ClpS is the bacterial adapter protein that delivers substrates to the ATP-dependent Clp protease.

Target sequence: MSEVASQKQSATRTRKKSKTGEPSLYKVILLNDDYTTFDFVVSVLTGIFGKSVPEAVTITADVHHKGSGICGVFTRDIAETKVDMVTQSSKKAGFPLRCTIEKA

The site combines a loop running from D33 to T37, the nearby loop residues F95 and P96, and a helical surface bearing F38, D39, V42, V53, V57, H64 and H65. The binder is an antibody Fv.

Starting sequences: VH: EVQLVQSGAEVKKPGSSVKVSCKASGYTFSNYNISWVRQAPGQGLEWMGVIFLKYGKTNYAQKFQGRVTITADESTSTAYMELSSLRSEDTAVYYCARVLIFGTGGLDYWGQGTLVTVSS VL: NFMLTQPHSVSESPGKTVTISCTRSSGNILAHPVQWYQQRPGSAPTTVIYEYDKRPSGVPDRFSGSIDSSSNSASLTISGLKTEDEADYYCQSQESGKTDLVFGGGTKLTVL

Modelled complex:
């Protein structure tokens, strides 16, 4: 992300020998359930996704009311890592909290 | 219309048990959890426990652990709370309430309450 | 283990505004949404506010909720007081990391 990516896109247009691939981006989506506590979901969003507490509260409320909420947008490998971290944290805490990825 | 209708008032002797029913209507019973809350005369609200219908699990306040059992019958859309080894301080109005708020335990609809009087 | 502290009683005249506070003793109130229940004498409680500031269908907009994260508190505000608002009001939240509910001690609102 950053100006390096922007400059790289500009440089790619002038150089044909090597092409920097533009990886697809994926949303990480947290899914509602009727068991996982609100504060645990907030802790996942702050601890794993780097959200501020107010932002995490908003996303958590959206998960409840809309059935799901977006935690962030990442390249596929990072998104899969985030899903695994949520899964492991949820298992340790004894919650059925799930998340999925979806192409952005 | 969502309704929670509870069984009628009961008078019990110390050492006995009481089982209060809570019949739900106006919604899909298994989609929502049920909490039980009691209120002694002149006192505030006291949470007793919850049944998580989809997960087949219960959670009880520590004060009532070992004395309270919360169950449900999905075929009749009815939840039950049974409190054993009754004492005079268990005299209270017992409420069932539907849990709406995912993860917060927030309650959106309440039963009318069931007075249980424990006296010798 | 935490407490929700409410004033024991408040009173105000019809047409005026009252605010009832609910202070959480530990854990961030922002991470533990607050509900408010109204209980008229002889009646079951009813929910007037959930998730800090949301009203269930049928609750008049003169009922509002708010939070103050710096004081770790929530508030219920009732404007345009009516005699039918005379009731006990309870806040409720959840224990940190648990599904256990905790109620505040209740506030008796008298409309004079």
């Amino acid at each position: 992300m950053s100006e390096v990516a922007s400059q790289k896109q500009s440089a790619t247009r002038t150089r044909k020998k090597s092409k920097t691939g533009e990886p697809s981006l994926y949303k990480v989506i947290l899914l509602n359930d009727d068991y996982t506590t609100f504060d645990f979901v907030v802790s996942v969003l702050t601890g794993i996704f780097g959200k501020s507490v107010p932002e995490a509260v908003t996303i958590t409320a959206d998960v409840h009311h809309k059935g799901s909420g977006i935690c962030g947008v990442f390249t596929r490998d990072i998104a899969e890592t985030k899903v695994d971290m949520v899964t492991q944290s949820s298992k340790k805490a004894g919650f059925p909290l799930r998340c999925t990825i979806e192409k952005a | 219309e969502v309704q929670l209708v509870q069984s009628g008032a009961e008078v019990k002797k110390p050492g006995s048990s009481v089982k209060v029913s809570c019949k739900a209507s106006g919604y899909t019973f298994s989609n929502y959890n049920i909490s039980w809350v009691r209120q002694a005369p002149g006192q505030g609200l006291e949470w007793m426990g919850v049944i998580f219908l989809k997960y087949g699990k219960t959670n009880y306040a520590q004060k009532f652990q070992g004395r309270v059992t919360i169950t449900a019958d999905e075929s009749t859309s009815t939840a039950y709370m049974e409190l054993s080894s009754l004492r005079s301080e268990d005299t209270a109005v017992y409420y069932c309430a539907r849990v709406l708020i995912f993860g917060t335990g927030g309650l959106d609809y309440w039963g009318q309450g069931t007075l249980v009087t424990v006296s010798s | 283990n935490f407490m929700l502290t409410q004033p024991h009683s408040v009173s105000e005249s019809p047409g005026k505004t009252v605010t009832i506070s609910c202070t959480r003793s530990s854990g961030n109130i922002l991470a533990h949404p607050v509900q408010w229940y109204q209980q008229r004498p002889g009646s079951a409680p009813t929910t007037v506010i959930y998730e800090y500031d949301k009203r269930p269908s049928g609750v008049p907009d003169r009922f509002s909720g708010s939070i103050d994260s710096s004081s770790n508190s929530a508030s219920l505000t009732i404007s345009g007081l009516k005699t039918e608002d005379e009731a006990d009001y309870y806040c409720q939240s959840q224990e940190s990391g648990k599904t256990d509910l905790v109620f505040g001690g209740g506030t008796k609102l008298t409309v004079l």

Numbering is sequential along each chain, and residues named without a heavy-chain or light-chain label belong to the target. Each mutant is built on the best design so far, called the template. All structures and binding effects are computed rather than measured, and may be mistaken.

## Mutant 1

Heavy-chain G103S joins light-chain A31Y+E51N. The glycine grazes T36 to F38, the alanine rests on D39, and the glutamate hydrogen-bonds to H65. Once these changes are introduced, predicted binding weakens. Serine and tyrosine add packing, but the H65 bond disappears, as does one between light-chain H32 and D39. These polar losses may outweigh the gains.

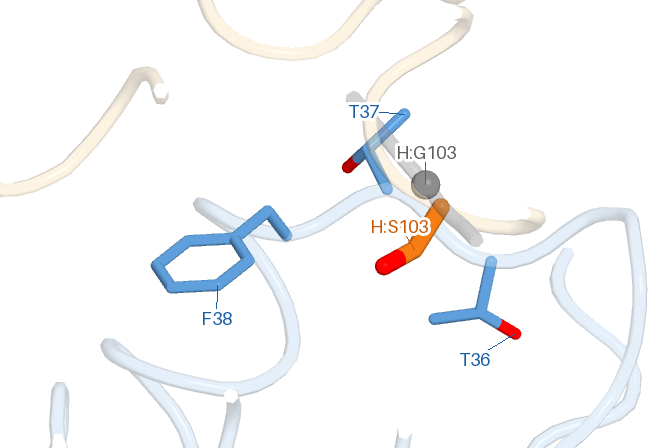
Heavy-chain G103S is shown with T36, T37 and F38 (old side chain gray, new orange, target blue). Dashes in these pictures mark polar contacts in a single prediction; some don't hold up in repeat predictions, and the text doesn't count them.

## Mutant 2

Heavy-chain F52R+Y55G+I101V+F102I replaces two rings on Y35, an isoleucine near H64, and a phenylalanine against N32, V41 and H64. Predicted binding goes down sharply. Arginine still meets Y35 and the new isoleucine lies against D34 and Y35, but glycine makes no lasting contact. Losing the tyrosine's cover over Y35 and P96 probably contributes.

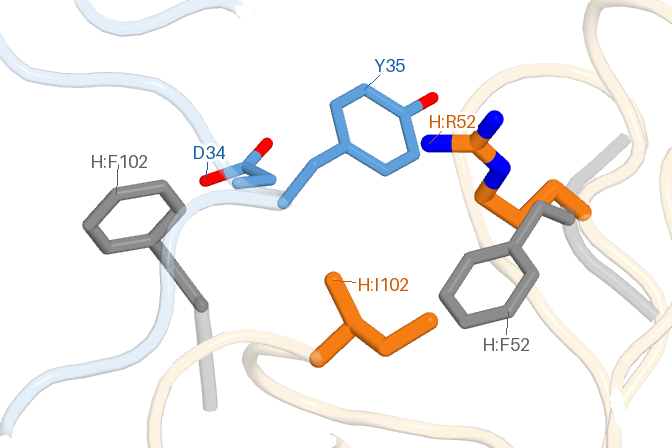
Heavy-chain F52R+F102I is shown with D34 and Y35.

## Mutant 3

Heavy-chain F52I+L100Y and light-chain L30W+E95N alter packing on Y35 and V53 and faint contacts with H64 and D39. Put simply, the modelled binder sticks far less tightly. It has no reliable placement, so the cause is unclear, although the bulky new rings could crowd the interface.

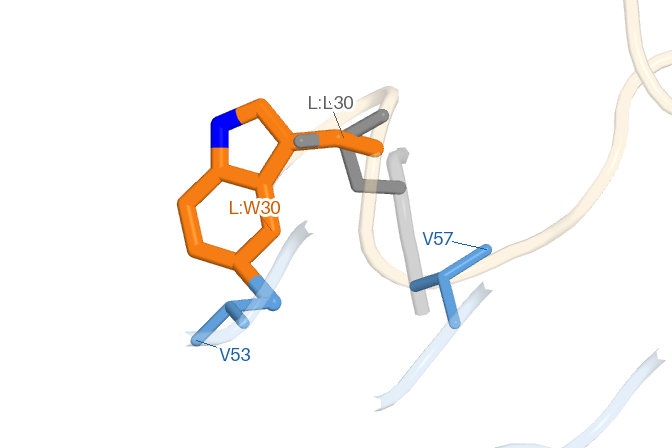
Light-chain L30W is shown with V53 and V57.

## Mutant 4

Heavy-chain T104I accompanies light-chain A31Q+P33F+T99K, at positions that mainly touch F38 and D39. This mutant is predicted to bind more weakly than the template. Isoleucine and phenylalanine keep contact with F38 and lysine reaches Y35, but glutamine only skims the surface. Light-chain L30 leaves V53 and light-chain H32 loses its D39 bond, suggesting that larger residues displace their loop.

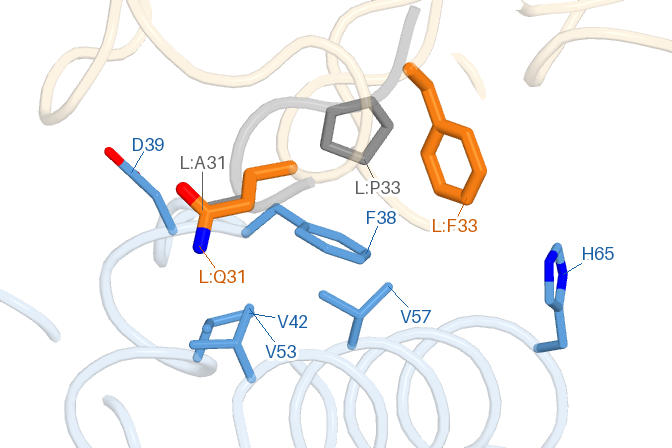
Light-chain A31Q+P33F is shown with F38, D39, V42 and V53.

## Mutant 5

Heavy-chain F102V joins light-chain H32F+Y52N+P56L. The old phenylalanine touches N32, V41 and H64, the histidine hydrogen-bonds to D39, and the others make no lasting contact. With these changes, the binder is expected to bind more avidly, and it becomes the template. Valine settles against D34 and Y35, the new phenylalanine covers D39, and heavy-chain Y55 gains a bond to the D34 backbone. A better fit to the target loop is plausible, but no single change can be credited.

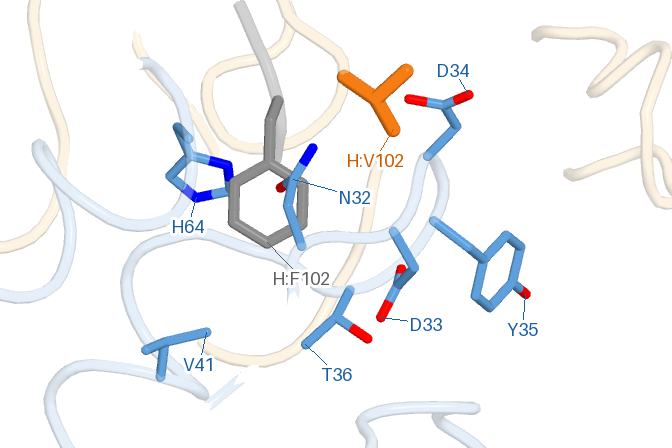
Heavy-chain F102V is shown with N32 to T36, V41 and H64.

## Mutant 6

Heavy-chain I101S+G106A alters residues without stable target contacts, while light-chain S96T alters one that brushes D39. Once these are introduced, predicted binding becomes much weaker. No dependable complex emerges, so contacts cannot explain the loss.

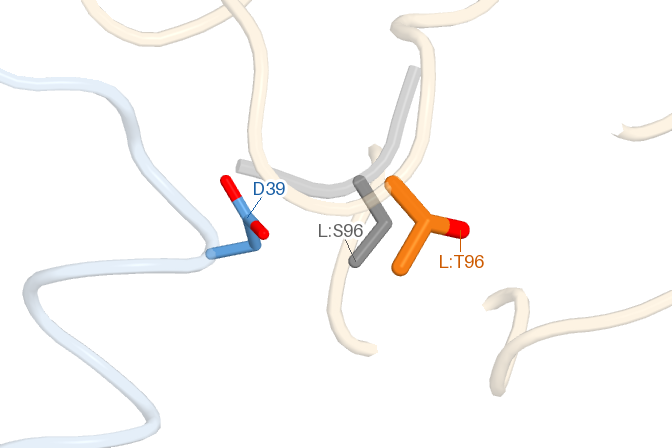
Light-chain S96T is shown with D39.

## Mutant 7

Heavy-chain F52L+G103R and light-chain E51Y+G97N replace residues touching Y35, F38, H65 and D39, respectively. Computed binding goes down. Arginine adds hydrogen bonds to N32 and the backbones of D33 and T36, while tyrosine lies on F38 without bonding to H65. That lost bond, or the cost of burying arginine's charge, may outweigh the additions.

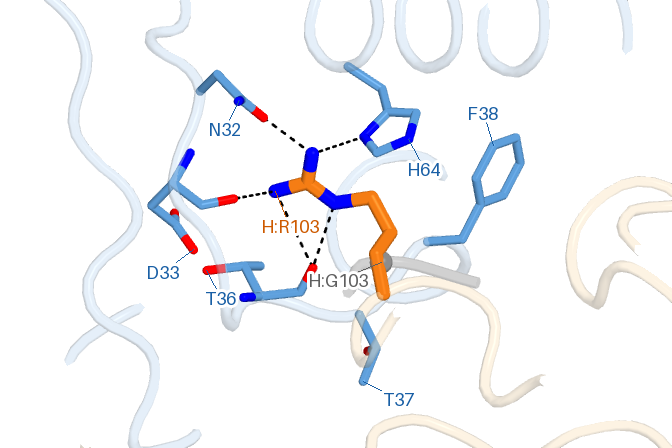
Heavy-chain G103R is shown with N32, D33, T36 to F38 and H64.

## Mutant 8

Heavy-chain F52I+L53F joins light-chain T99V. The old phenylalanine presses on Y35, the leucine has no lasting contact, and the threonine grazes Y35 and T37. Put simply, the binder is predicted to stick more tightly, and these changes are carried forward. Isoleucine and valine both meet Y35, plausibly giving its ring a snugger nonpolar setting, while the new phenylalanine stays off the target. Heavy-chain Y55 moves its bond to the D33 backbone, and light-chain A31 gains a backbone bond with D39.

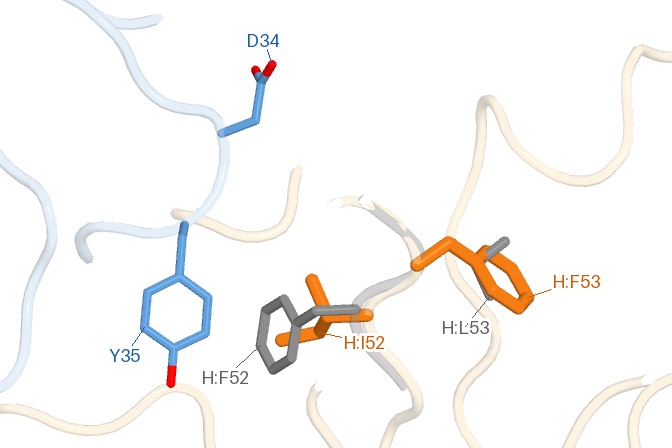
Heavy-chain F52I+L53F is shown with D34 and Y35.

## Mutant 9

Light-chain S96N replaces a serine that only brushes D39. The mutant is predicted to bind far more weakly than the template. Asparagine finds no steady partner and the binder shifts, losing the recently gained D33 and D39 bonds and the contact of heavy-chain V102 with Y35. The serine may therefore support the binding geometry.

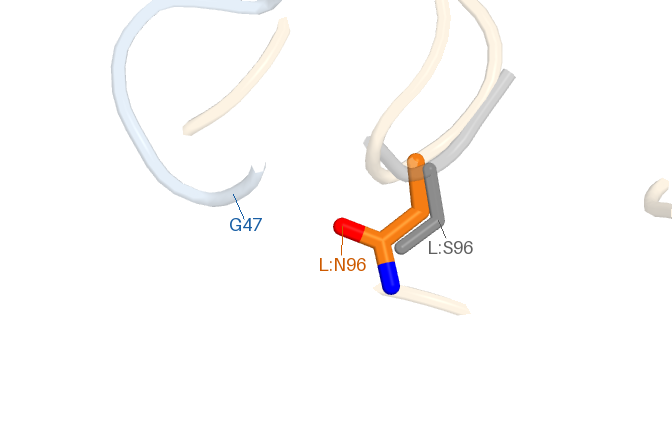
Light-chain S96N is shown with G47.

## Mutant 10

Heavy-chain G103H accompanies light-chain P33W+S96H. The glycine bonds to the F38 backbone, the proline rests on F38, and the serine lies near D39. With these changes, expected binding is far weaker. The heavy-chain histidine bonds to N32, D33, T36 and H64, and tryptophan spans F38, A61 and H64. Yet the same D33 and D39 bonds vanish as in mutant 9, so replacing the serine may again be costly.

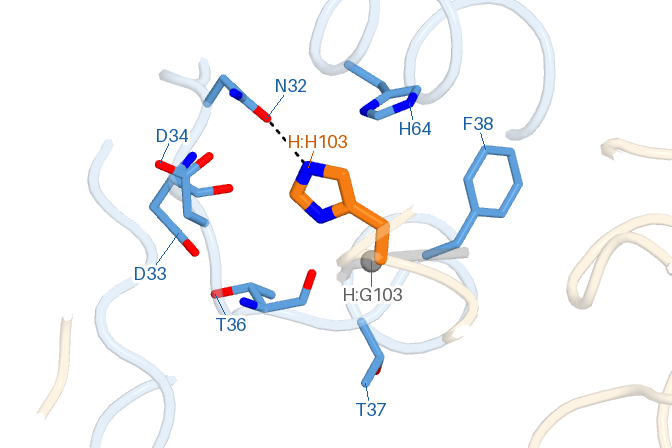
Heavy-chain G103H is shown with N32 to D34, T36 to F38 and H64.

## Mutant 11

Heavy-chain K54F+Y55E changes a lysine salt-bridged to D34 and the tyrosine touching D33, Y35 and P96. Light-chain N28H+L30N changes residues beside V53. Once all are introduced, predicted binding becomes much weaker, with no reliable placement. Removing a positive charge and adding a negative one beside target aspartates is probably unfavorable.

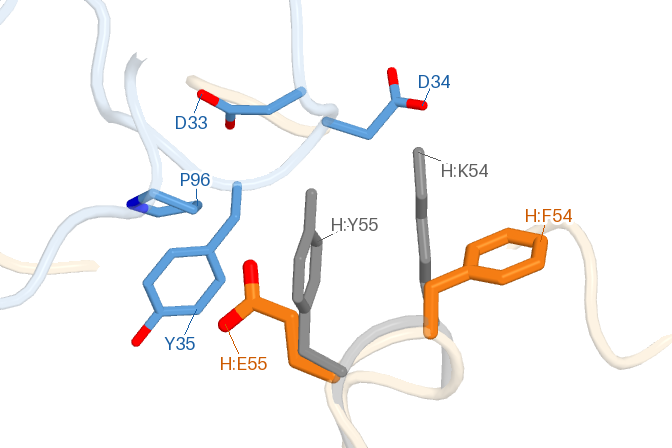
Heavy-chain K54F+Y55E is shown with D33, D34, Y35 and P96.

## Mutant 12

Heavy-chain Y55F+T104S and light-chain N28D alter the D33 bond donor, a threonine on F38, and an asparagine near V53. Modelled binding goes down. Phenylalanine keeps the ring contacts but lacks the hydroxyl to bond with D33, serine leaves F38, and aspartate still grazes V53. Either lost interaction could account for the decline.

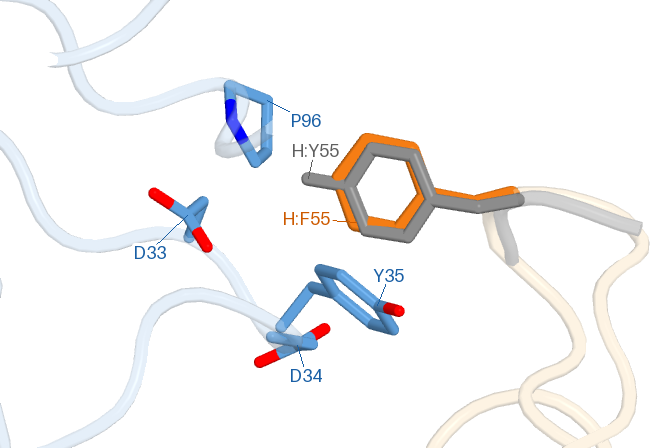
Heavy-chain Y55F is shown with D33, D34, Y35 and P96.

## Mutant 13

Light-chain E51L replaces the glutamate that hydrogen-bonds to H65. Put simply, the binder is predicted to stick less tightly. Leucine touches H65 but cannot accept a bond, and gains elsewhere do not compensate. Asparagine and tyrosine also lose this bond in mutants 1 and 7, suggesting that the histidine favors a carboxylate partner.

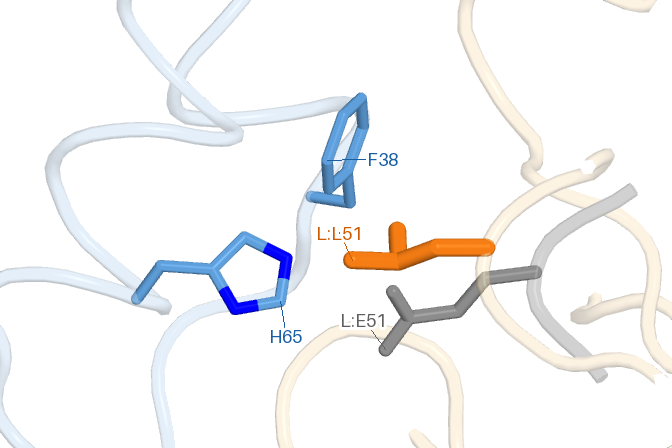
Light-chain E51L is shown with F38 and H65.

## Mutant 14

Heavy-chain N59Y joins light-chain F32H+P33M+V99D. The asparagine grazes Y35, and the others lie on D39, F38 and Y35, respectively. Computed binding is far weaker than the template's. No trustworthy complex is available, but a charge in the nonpolar packing around Y35 is one possible cause.

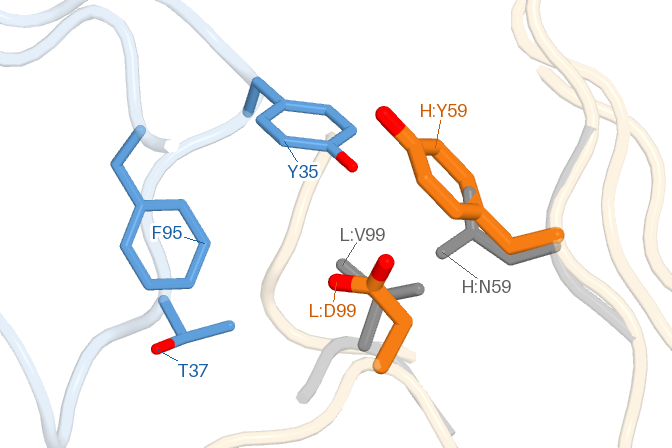
Light-chain V99D and heavy-chain N59Y are shown with Y35, T37 and F95.

## Mutant 15

Heavy-chain I101R+G103P changes the isoleucine near H64 and H65 and the glycine bonded to F38. Light-chain N28Y+F32M changes residues beside V53 and D39. With these, the binder is expected to bind far less avidly, and its placement is unresolved. Proline restricts the backbone and lacks an amide hydrogen, so it may disrupt pairing with F38.

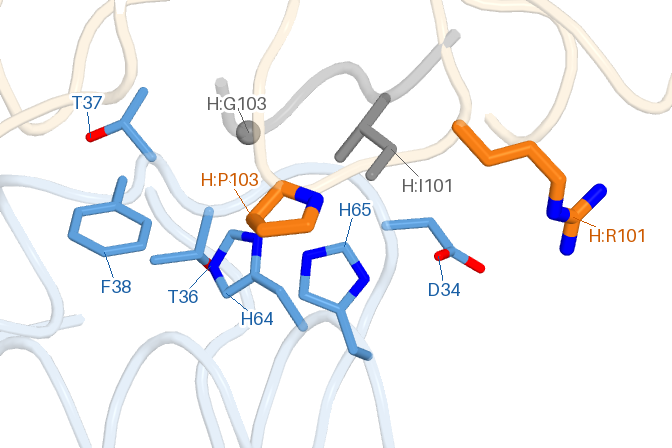
Heavy-chain I101R+G103P is shown with D34, T36 to F38, H64 and H65.

## Mutant 16

Light-chain F32N replaces the ring lying over D39. Once it is introduced, predicted binding becomes much weaker. Asparagine still touches D39, but light-chain A31 stops packing against D39 and V42, and heavy-chain Y55 loses its D33 bond. The ring probably helps seat the surrounding loop.

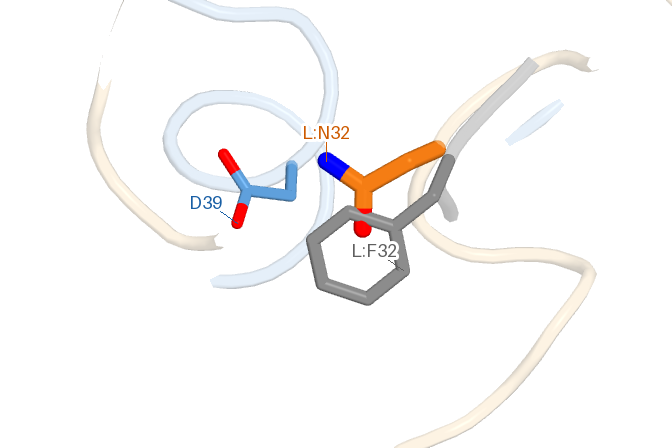
Light-chain F32N is shown with D39.

## Mutant 17

Heavy-chain Y55W and light-chain L30E+S96G replace the tyrosine on D33, Y35 and P96, the leucine on V53, and the serine near D39. Predicted binding falls steeply, leaving no dependable structure. A missing hydroxyl, a charge beside V53 or a looser loop could each contribute.

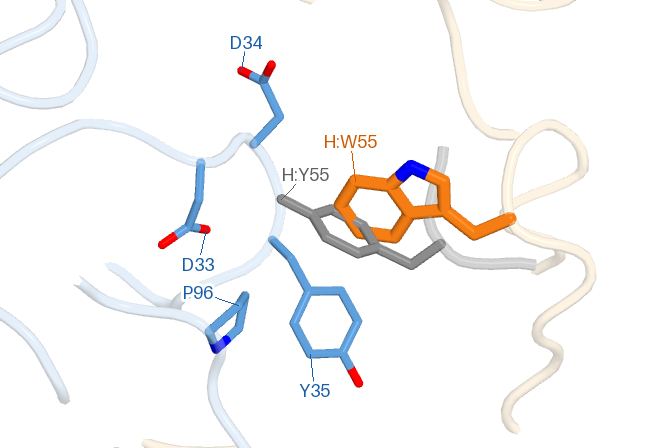
Heavy-chain Y55W is shown with D33, D34, Y35 and P96.

## Mutant 18

Heavy-chain I101S replaces an isoleucine that skims H64 and H65. Put simply, the binder is predicted to stick more tightly, and the change is kept. Serine hydrogen-bonds to H64, which heavy-chain T104 now also packs against. A small hydroxyl group apparently suits this polar surface. The loss in mutant 6, which includes this change, therefore probably reflects its other changes or its earlier template.

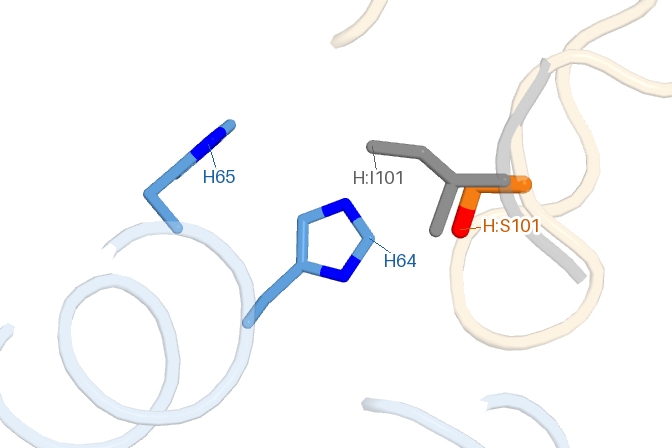
Heavy-chain I101S is shown with H64 and H65.

## What the target favors

Mutant 18 is the best design, with a confidently modelled interface and far better predicted binding than the start. It carries heavy-chain F52I+L53F+I101S+F102V and light-chain H32F+Y52N+P56L+T99V.

Final sequences: VH: EVQLVQSGAEVKKPGSSVKVSCKASGYTFSNYNISWVRQAPGQGLEWMGVIIFKYGKTNYAQKFQGRVTITADESTSTAYMELSSLRSEDTAVYYCARVLSVGTGGLDYWGQGTLVTVSS VL: NFMLTQPHSVSESPGKTVTISCTRSSGNILAFPVQWYQQRPGSAPTTVIYENDKRLSGVPDRFSGSIDSSSNSASLTISGLKTEDEADYYCQSQESGKVDLVFGGGTKLTVL

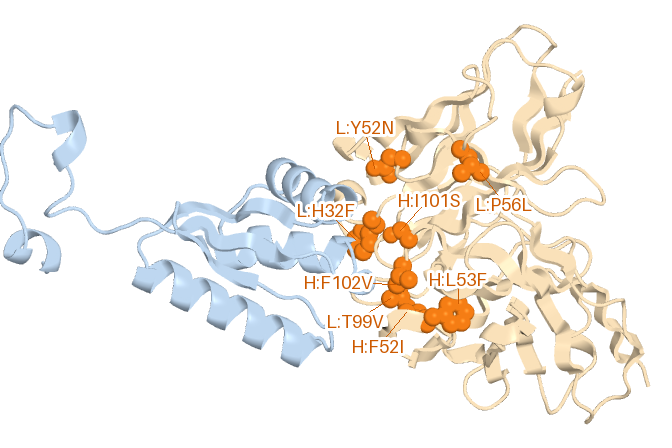
The final complex shows the target in pale blue, the binder in pale orange and the changed side chains as orange spheres.

The predictions favor nonpolar packing around Y35, supplied by heavy-chain I52, Y55, V102 and K57 and by light-chain V99. The adjoining acidic loop suits a positive charge at heavy-chain 54, facing D34, and a tyrosine hydroxyl at heavy-chain 55, bonding to the D33 backbone. H64 and H65 favor hydrogen-bonding partners, namely heavy-chain S101 and light-chain E51.

Around F38 and D39, the predictions favor compact residues (heavy-chain G103 and T104, light-chain A31, P33 and G97) together with phenylalanine at light-chain 32, while light-chain L30 covers V53. Single changes argue most directly for keeping light-chain F32, E51 and S96. Combined changes suggest, less certainly, avoiding acidic residues beside Y35 or V53 and bulky ones at heavy-chain 103 or light-chain 31 and 33, even when they add contacts.